# Redesigning a minibinder for 7,8-dihydroneopterin aldolase

The target is 7,8-dihydroneopterin aldolase from Rhodocyclales.

Target sequence: MDDCLIGLEGLRLQASIGIYAHELAAPQPLDIDLRLAIDGTLAGRSDDIRHTVDYDQVVSALEELLASRHFNLLEHLSQAMLDVLGQRFPIKRAEITLAKPLAVPKARRVSVTRSAEWKREAVKVVAG

Starting binder sequence: GAWKELAVELDGSRFTFEYNPETRMVNIVANDDPDADVEAAVDDATDSIIITVRRPGRPTRTYQLIVNGDIARLKLIRAD

Folding the sequences together gives this model.
């Protein structure tokens, strides 16, 4: 098994997230760190974009989710992001960290980290 | 797990695809033949995966892969 980790670090998007009045009223910056595990065998050998996950499409999927509605909790948003990514891209595992850079002045940032795994089920292929 | 792994041998070379029956996405994840250009897509009319293999100087081969639960049946349907 030749897993390859793709990292998308320091992505900053605008998000409608949180339960406070100012958070309900306007979007705020959200920092996103993402690690994706894919089967890297073919991409490492072929140098073909079709054999990996296109990170521009990943960002677009996250932007679409963020634009779709308001989220109350980072815990829920992180799960929603993982669900979208696992459905749309052929990833084996992912870890996402979401952080509000403005939420607590005395802290560098406040963050939630969540991971998910999507099992592969081998199918027996027979000639027919 | 929503994704199924399909390891096939096509004309002496090994290929692996991943298929999600819920989203109907199919991707190639392994190709042991550096000369082969392989494409795969779901054909809704036949509810199957159509695999096209092109090699320089060789006829294009088209295969049909029908997935039923834990078993998939592979058939060559055209060689051009």
């Amino acid at each position: 098994m030749d897993d390859c980790l793709i990292g998308l670090e320091g992505l900053r998007l605008q998000a409608s997230i949180g339960i406070y009045a100012h958070e309900l009223a306007a979007p705020q910056p959200l920092d996103i760190d993402l690690r994706l595990a894919i089967d890297g065998t073919l991409a490492g050998r072929s140098d073909d974009i079709r054999h990996t996950v296109d990170y521009d499409q990943v960002v677009s999927a996250l932007e679409e989710l963020l634009a779709s509605r308001h989220f109350n909790l980072l815990e829920h948003l992180s799960q929603a992001m993982l669900d979208v990514l696992g459905q749309r891209f052929p990833i084996k595992r992912a870890e996402i960290t979401l952080a509000k850079p403005l939420a607590v002045p005395k802290a560098r940032r406040v963050s939630v980290t969540r991971s998910a795994e999507w099992k592969r089920e081998a199918v027996k292929v027979v000639a027919g | 797990g929503a994704w199924k792994e399909l390891a096939v041998e096509l004309d002496g070379s090994r290929f692996t695809f991943e298929y999600n029956p819920e989203t109907r996405m199919v991707n190639i994840v392994a190709n042991d033949d550096p000369d082969a250009d392989v494409e795969a897509a779901v054909d809704d009319a036949t509810d199957s995966i159509i695999i096209t293999v092109r090699r320089p100087g060789r006829p294009t081969r088209t295969y049909q892969l029908i997935v039923n639960g834990d078993i998939a049946r592979l058939k060559l349907i055209r060689a051009d």

All structures and binding outcomes here are computed predictions, and none has been tested by experiment.

## Step 1: Gly1→Arg, Leu6→Ile, Glu39→Trp, Asp70→Leu

In the binder's loops, Gly1 grazes target Lys119 and Asp70 pairs its backbone with target Lys124. On its strands, Leu6 rests against target Val123 and Val125, while Glu39 brushes target Arg50.

In this variant, the binder's predicted hold on the target is essentially unchanged, so the starting design remains the current lead. Leu70 keeps the backbone bond and meets target Glu121, but Ile6 loses target Val125, and Arg1 and Trp39 stay peripheral. Small gains and losses may cancel.

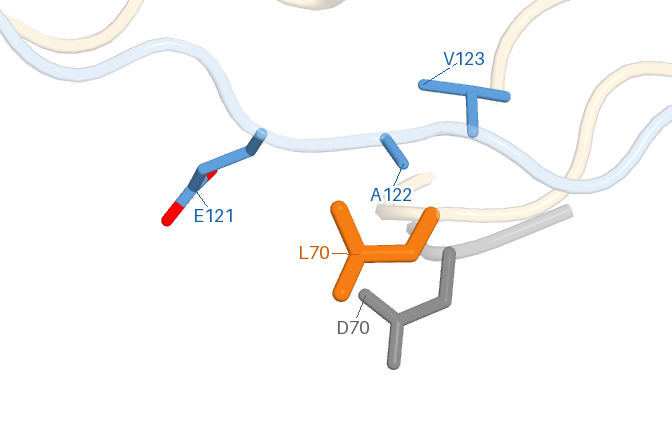
Asp70→Leu, with the old side chain in gray, the new one in orange, and target Glu121, Ala122 and Val123 in blue. These views use one predicted model apiece and draw its polar contacts as dashes; the text counts only contacts that most of the models share.

## Step 2: Asn20→Glu, Met25→Leu, Asn27→Gly, Glu39→Asp

These are all strand positions. Binder Asn27 lies against target Pro90, while Asn20, Met25 and Glu39 skim target Gln87, Arg88 and Arg50, respectively.

For this variant, the interface is predicted to bind worse, and the mutations are dropped. The binder cannot be placed reliably on the target, so no contacts explain the result. Glycine generally destabilizes strands, which may contribute.

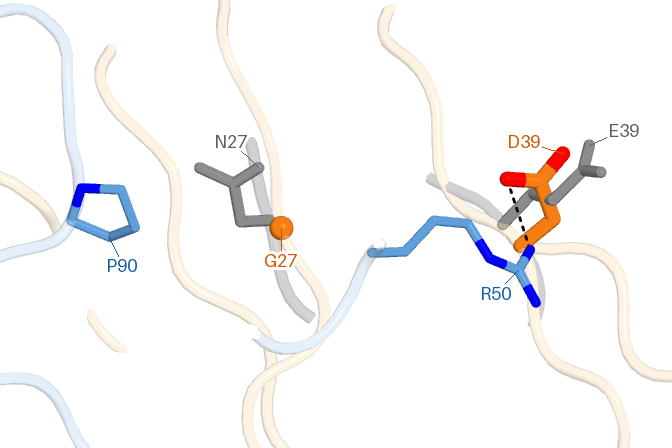
Glu39→Asp and Asn27→Gly, with target Arg50 and Pro90.

## Step 3: Glu18→Leu, Pro34→Leu

Glu18, on the binder's second strand, forms a salt bridge with target Arg120. Pro34 sits in a loop without a lasting target contact.

In the double mutant, predicted binding is greatly enhanced, and it becomes the current lead. Leu18 gives up the salt bridge but nestles against target Pro90 and Arg120, and Leu34 reaches target Arg45. Binder Trp3 and Glu22 also gain hydrogen bonds to the target's Phe89 backbone and Gln87, respectively. Leucine plausibly suits the proline ring and the arginines' hydrocarbon stems, though neither mutation can be credited alone.

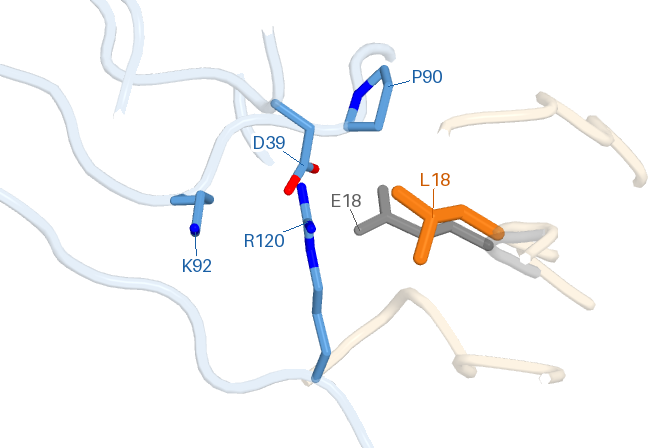
Glu18→Leu, with target Asp39, Pro90, Lys92 and Arg120.

## Step 4: Met25→Asn, Ile28→Met

On the binder's third strand, Met25 has no steady partner, while Ile28 contacts target Leu42 and His51.

The prediction is that these mutations make the design bind no differently, and they are not kept. Asn25 hydrogen-bonds to the backbone of target Arg88, and Met28 retains isoleucine's partners. A lost salt bridge between binder Glu39 and target Arg50 may offset the new bond.

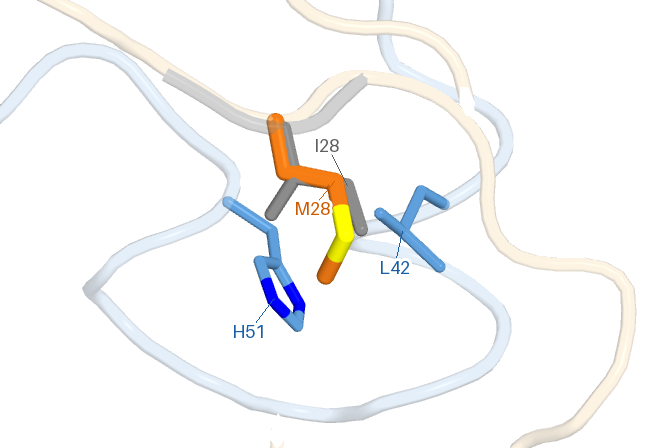
Ile28→Met, with target Leu42 and His51.

## Step 5: Gly1→Asp, Val8→Ile, Glu22→Gln, Leu74→Ile

In the binder's loops, Gly1 grazes target Lys119 and Glu22 hydrogen-bonds to target Gln87. First-strand Val8 contacts target Val125, and seventh-strand Leu74 pairs its backbone with target Val126 and Gly128.

Swapped into the current lead, these changes do not appreciably alter predicted binding and are set aside. Ile8 and Ile74 both meet target Val125, and the backbone pairing survives, but Gln22 loses the hydrogen bond. The conservative hydrophobic swaps seem to fill the same roles.

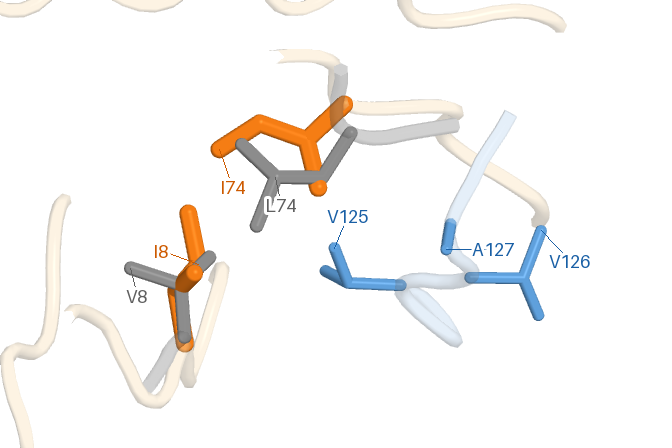
Leu74→Ile and Val8→Ile, with target Val125, Val126 and Ala127.

## Step 6: Ala30→Phe, Asn31→Val

On the binder's third strand, Ala30 brushes target Leu42. Asn31 leans on that leucine and hydrogen-bonds through its backbone to target Arg45.

On this prediction, the pair would make binding no different, and the lead stands. Val31 reproduces asparagine's contacts, probably because a backbone bond needs no particular side chain. Phe30 makes only glancing contact despite its size.

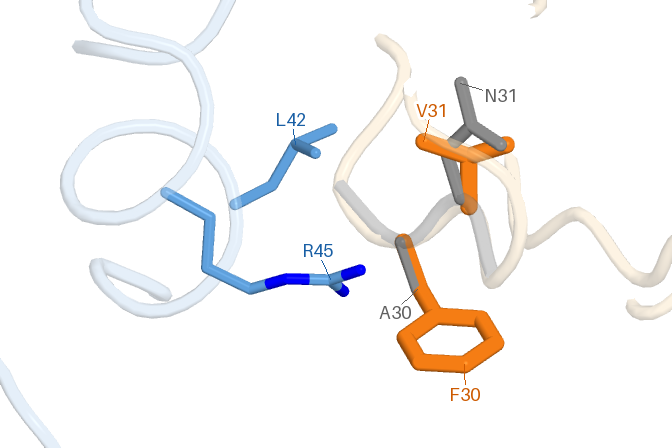
Asn31→Val and Ala30→Phe, with target Leu42 and Arg45.

## Step 7: Ala2→Tyr

Ala2, in the binder's N-terminal loop, has no consistent contact with the target.

In the Ala2→Tyr variant, the binder's predicted hold is stronger, making this the current lead. Tyr2 lies against target Gly86, Gln87 and Trp118. As the only mutation, it earns the credit, probably because its ring covers surface that a methyl group cannot reach.

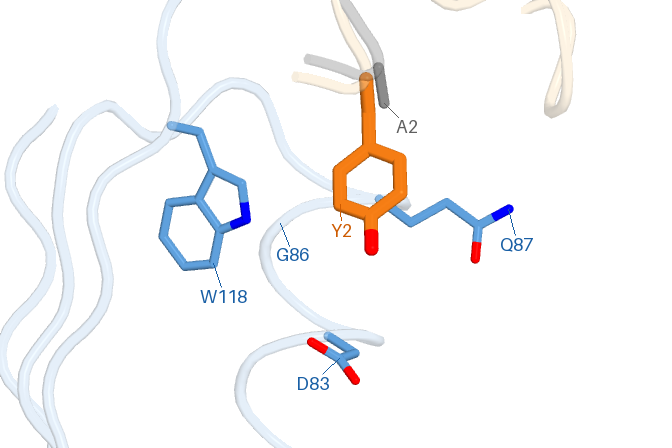
Ala2→Tyr, with target Asp83, Gly86, Gln87 and Trp118.

## Step 8: Lys4→Arg, Leu18→His, Glu22→Gly, Arg73→Lys

On the binder's strands, Lys4 contacts target Val123, Leu18 covers target Pro90 and Arg120, and Arg73 meets target Val126. Loop residue Glu22 now only skims target Gln87.

For this variant, the modelled interface binds far worse, and the set is rejected. His18 hydrogen-bonds to target Arg120 but leaves Pro90. Lys73 loosens from target Val126, Gly22 makes no steady contact, and Arg4 keeps its partner. The mutations share the blame, but the result fits a preference for nonpolar contact at position 18.

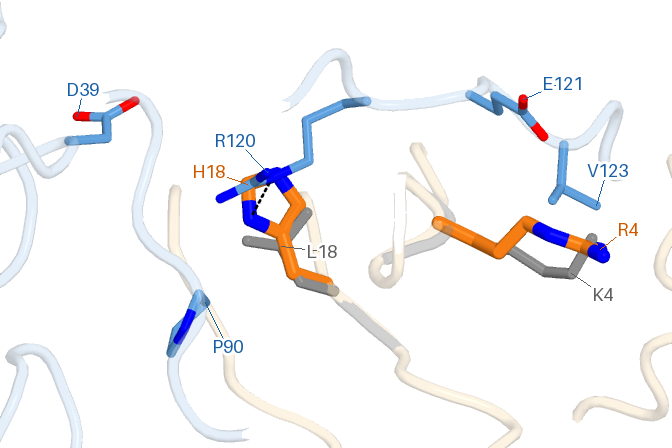
Leu18→His and Lys4→Arg, with target Asp39, Pro90, Arg120, Glu121 and Val123.

## Step 9: Ala7→Val, Asn27→Tyr, Ile28→Gln, Ile71→Val

On the binder's third strand, Asn27 contacts target Pro90 and Ile28 contacts target Leu42. Ala7 and Ile71, on the first and seventh strands, lightly touch the target's C-terminal segment.

In this mutant, predicted binding is enhanced, and all four mutations enter the current lead. Gln28 keeps target Leu42 while contacting and hydrogen-bonding to target His51. Tyr27 stays on target Pro90, binder Trp3 gains target Arg88, and both valines remain marginal. The new hydrogen bond and an aromatic ring against proline are plausible contributors, though neither is tested alone.

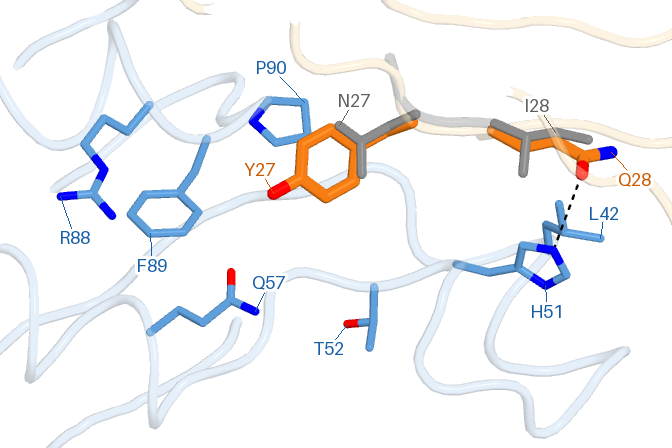
Asn27→Tyr and Ile28→Gln, with target residues including Leu42, His51, Arg88 and Pro90.

## Step 10: Ala30→Gly

Binder Ala30, on the third strand, only just reaches target Leu42.

Ala30→Gly is predicted to make the design bind no differently, so alanine stays. Gly30 makes the same faint contact, suggesting that the side chain here contributes little.

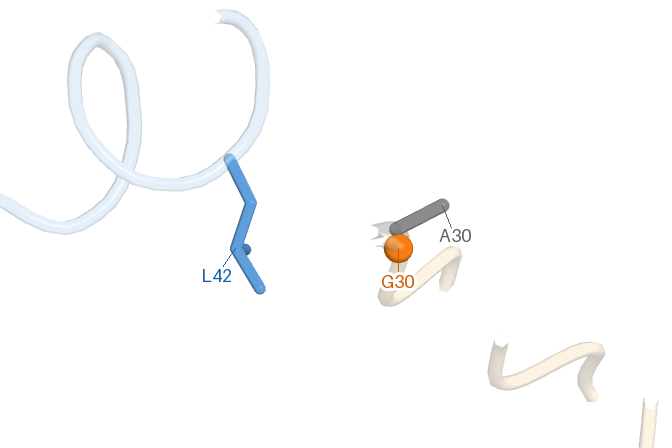
Ala30→Gly, with target Leu42.

## Step 11: Tyr2→Asp, Asn20→Thr

Binder Tyr2 covers target Gly86, Gln87 and Trp118. Second-strand Asn20 now hydrogen-bonds to the backbone of target Gln87.

Introduced into the current lead, the pair impairs predicted binding and is discarded. Asp2 shifts to target Lys119, bonding to its backbone, but sits near the like charge of target Glu121. Thr20 loses asparagine's hydrogen bond. Repulsion, lost ring contact or the missing bond could each outweigh the hydrogen bonds gained.

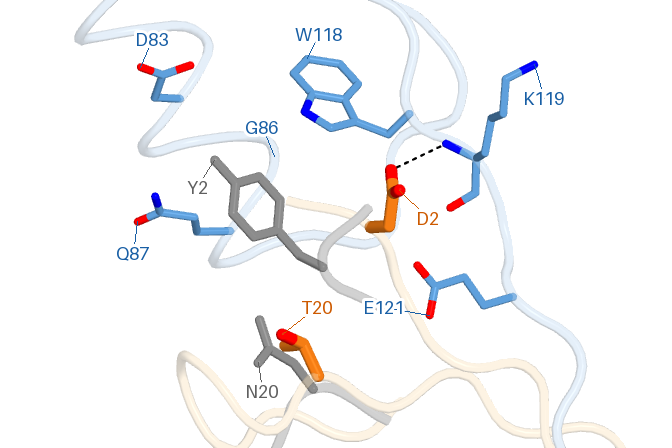
Tyr2→Asp and Asn20→Thr, with target residues including Gln87, Trp118, Lys119 and Glu121.

## Step 12: Leu6→Thr, Val8→Ile, Asn20→Ser, Ala30→Phe

On the binder's first strand, Leu6 contacts target Val123 and Val8 grazes target Val125. Asn20 bonds to the backbone of target Gln87, and Ala30 brushes target Leu42.

On this prediction, the set would make binding weaker, so it is not adopted. Thr6 and Ile8 both meet target Val125, and Phe30 remains peripheral. Ser20 loses the hydrogen bond, a likely cost shared with step 11, although polar Thr6 may also sit poorly against the target's valines.

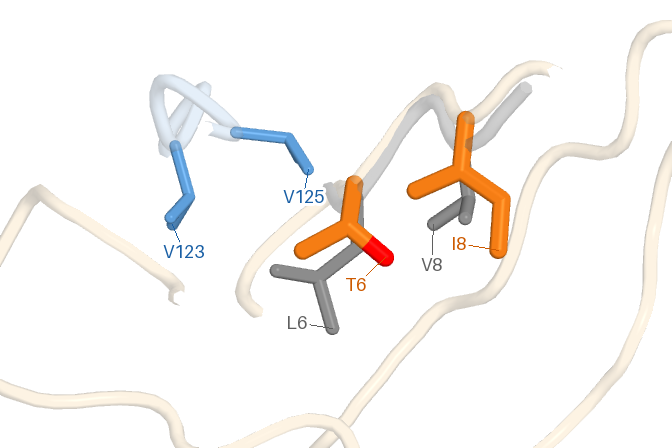
Leu6→Thr and Val8→Ile, with target Val123 and Val125.

## Step 13: Tyr27→Ile, Val38→Asp

Binder Tyr27 rests on target Pro90, and fourth-strand Val38 skims target Arg50.

In this variant, the binder's computed hold is weaker, and the lead is retained. Ile27 still reaches target Pro90, but binder Leu18 no longer does, and binder Trp3 loses target Arg88. Asp38 forms no salt bridge with target Arg50. Tyrosine may help seat the surrounding residues, though a cost from Asp38 cannot be excluded.

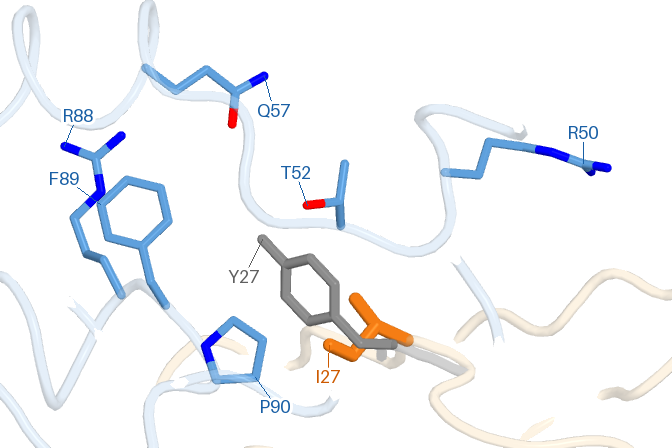
Tyr27→Ile, with target residues including Arg88, Phe89 and Pro90.

## Step 14: Tyr2→Phe, Asp37→Thr, Ala72→Leu, Leu74→Lys

Binder Tyr2 contacts target Gly86, Gln87 and Trp118, and fourth-strand Asp37 forms a salt bridge with target Arg50. On the seventh strand, Ala72 and Leu74 make backbone bonds along target Lys124, Val126 and Gly128.

For this variant, the interface is predicted to bind far worse, and nothing is carried forward. Phe2 and Leu72 preserve their predecessors' contacts, but Thr37 and Lys74 both disengage. Binder Glu5 also loses its backbone bond to target Val123. The broken salt bridge and frayed strand pairing are the likeliest causes.

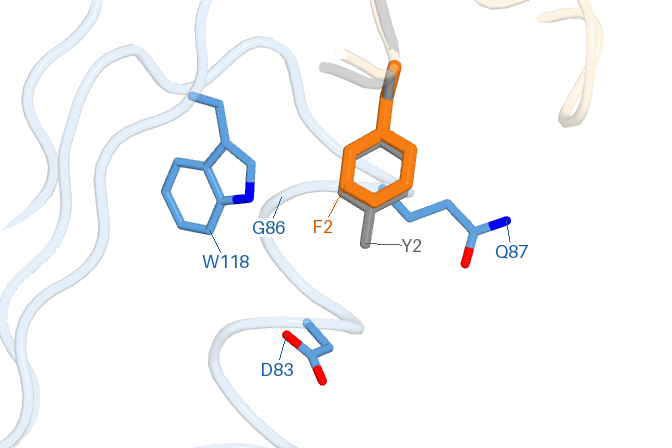
Tyr2→Phe, with target Asp83, Gly86, Gln87 and Trp118.

## Step 15: Tyr2→Ala, Asn31→Ser

Binder Tyr2 lies over target Gly86, Gln87 and Trp118, while Asn31 engages target Leu42 and Arg45.

In the double mutant, predicted binding is roughly preserved, and the lead stays as it is. Ala2 and Ser31 make only faint contacts, so the contacts do not explain this outcome. Tyrosine's advantage in step 7 may depend on the surrounding sequence.

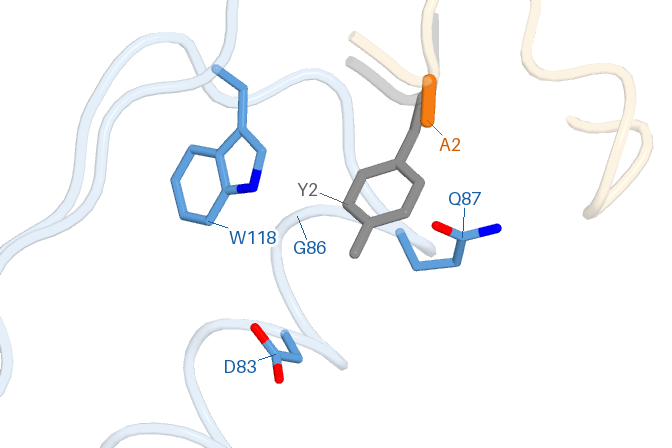
Tyr2→Ala, with target Asp83, Gly86, Gln87 and Trp118.

## Step 16: Glu39→Lys, Leu74→Tyr

Binder Glu39, on the fourth strand, forms a salt bridge with target Arg50. Leu74 pairs its backbone with target Val126 and Gly128.

These mutations are expected to make the design bind no differently and are not kept. Tyr74 maintains the pairing and lies along target Val125, Val126 and Ala127. Lys39 still touches target Arg50, to which binder Val38 gains a backbone hydrogen bond. These additions may compensate for the lost salt bridge.

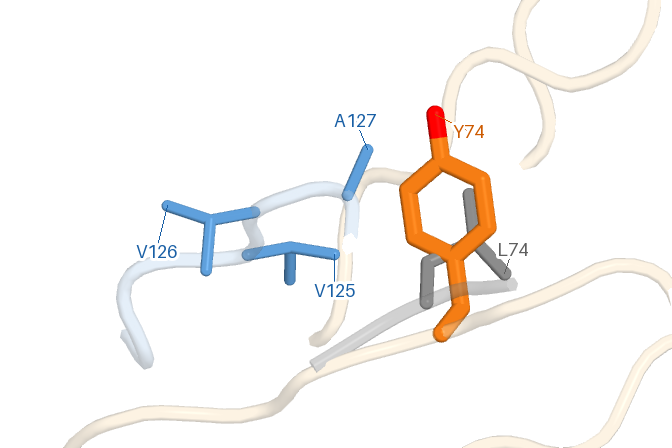
Leu74→Tyr, with target Val125, Val126 and Ala127.

## What this target wants from a binder

The best design is the lead from step 9, carrying Ala2→Tyr, Ala7→Val, Glu18→Leu, Asn27→Tyr, Ile28→Gln, Pro34→Leu and Ile71→Val. Its interface is modelled with confidence, and it is predicted to bind far better than the starting design.

Final binder sequence: GYWKELVVELDGSRFTFLYNPETRMVYQVANDDLDADVEAAVDDATDSIIITVRRPGRPTRTYQLIVNGDVARLKLIRAD

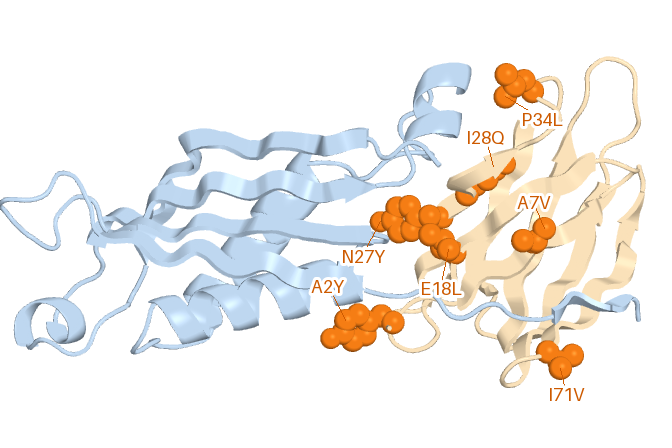
The final complex, with the target in pale blue, the binder in pale orange and side chains that differ from the start as orange spheres.

The predictions favor nonpolar and aromatic coverage of target Pro90, supplied by binder Leu18, Tyr27 and the unvaried Trp3. Binder Leu34 adds similar contact with target Arg45. Tyr2 extends the covered surface to target Trp118, though its benefit appears to depend on context.

The favored polar contacts join binder Asn20 to the backbone of target Gln87, Gln28 to target His51, and Asp37 to target Arg50. Binder positions 3, 5, 70, 72 and 74 hold the target's C-terminal segment through backbone bonds, with leucine, isoleucine or tyrosine tolerated at 74. Binder positions 1, 30 and 31 accept varied side chains.

The predictions argue against glutamate or histidine at binder position 18, glycine or isoleucine at 27, aspartate at 2, lysine at 74, and replacing Asn20 or Asp37. Each of these cautions is inferred from mutations made in combination.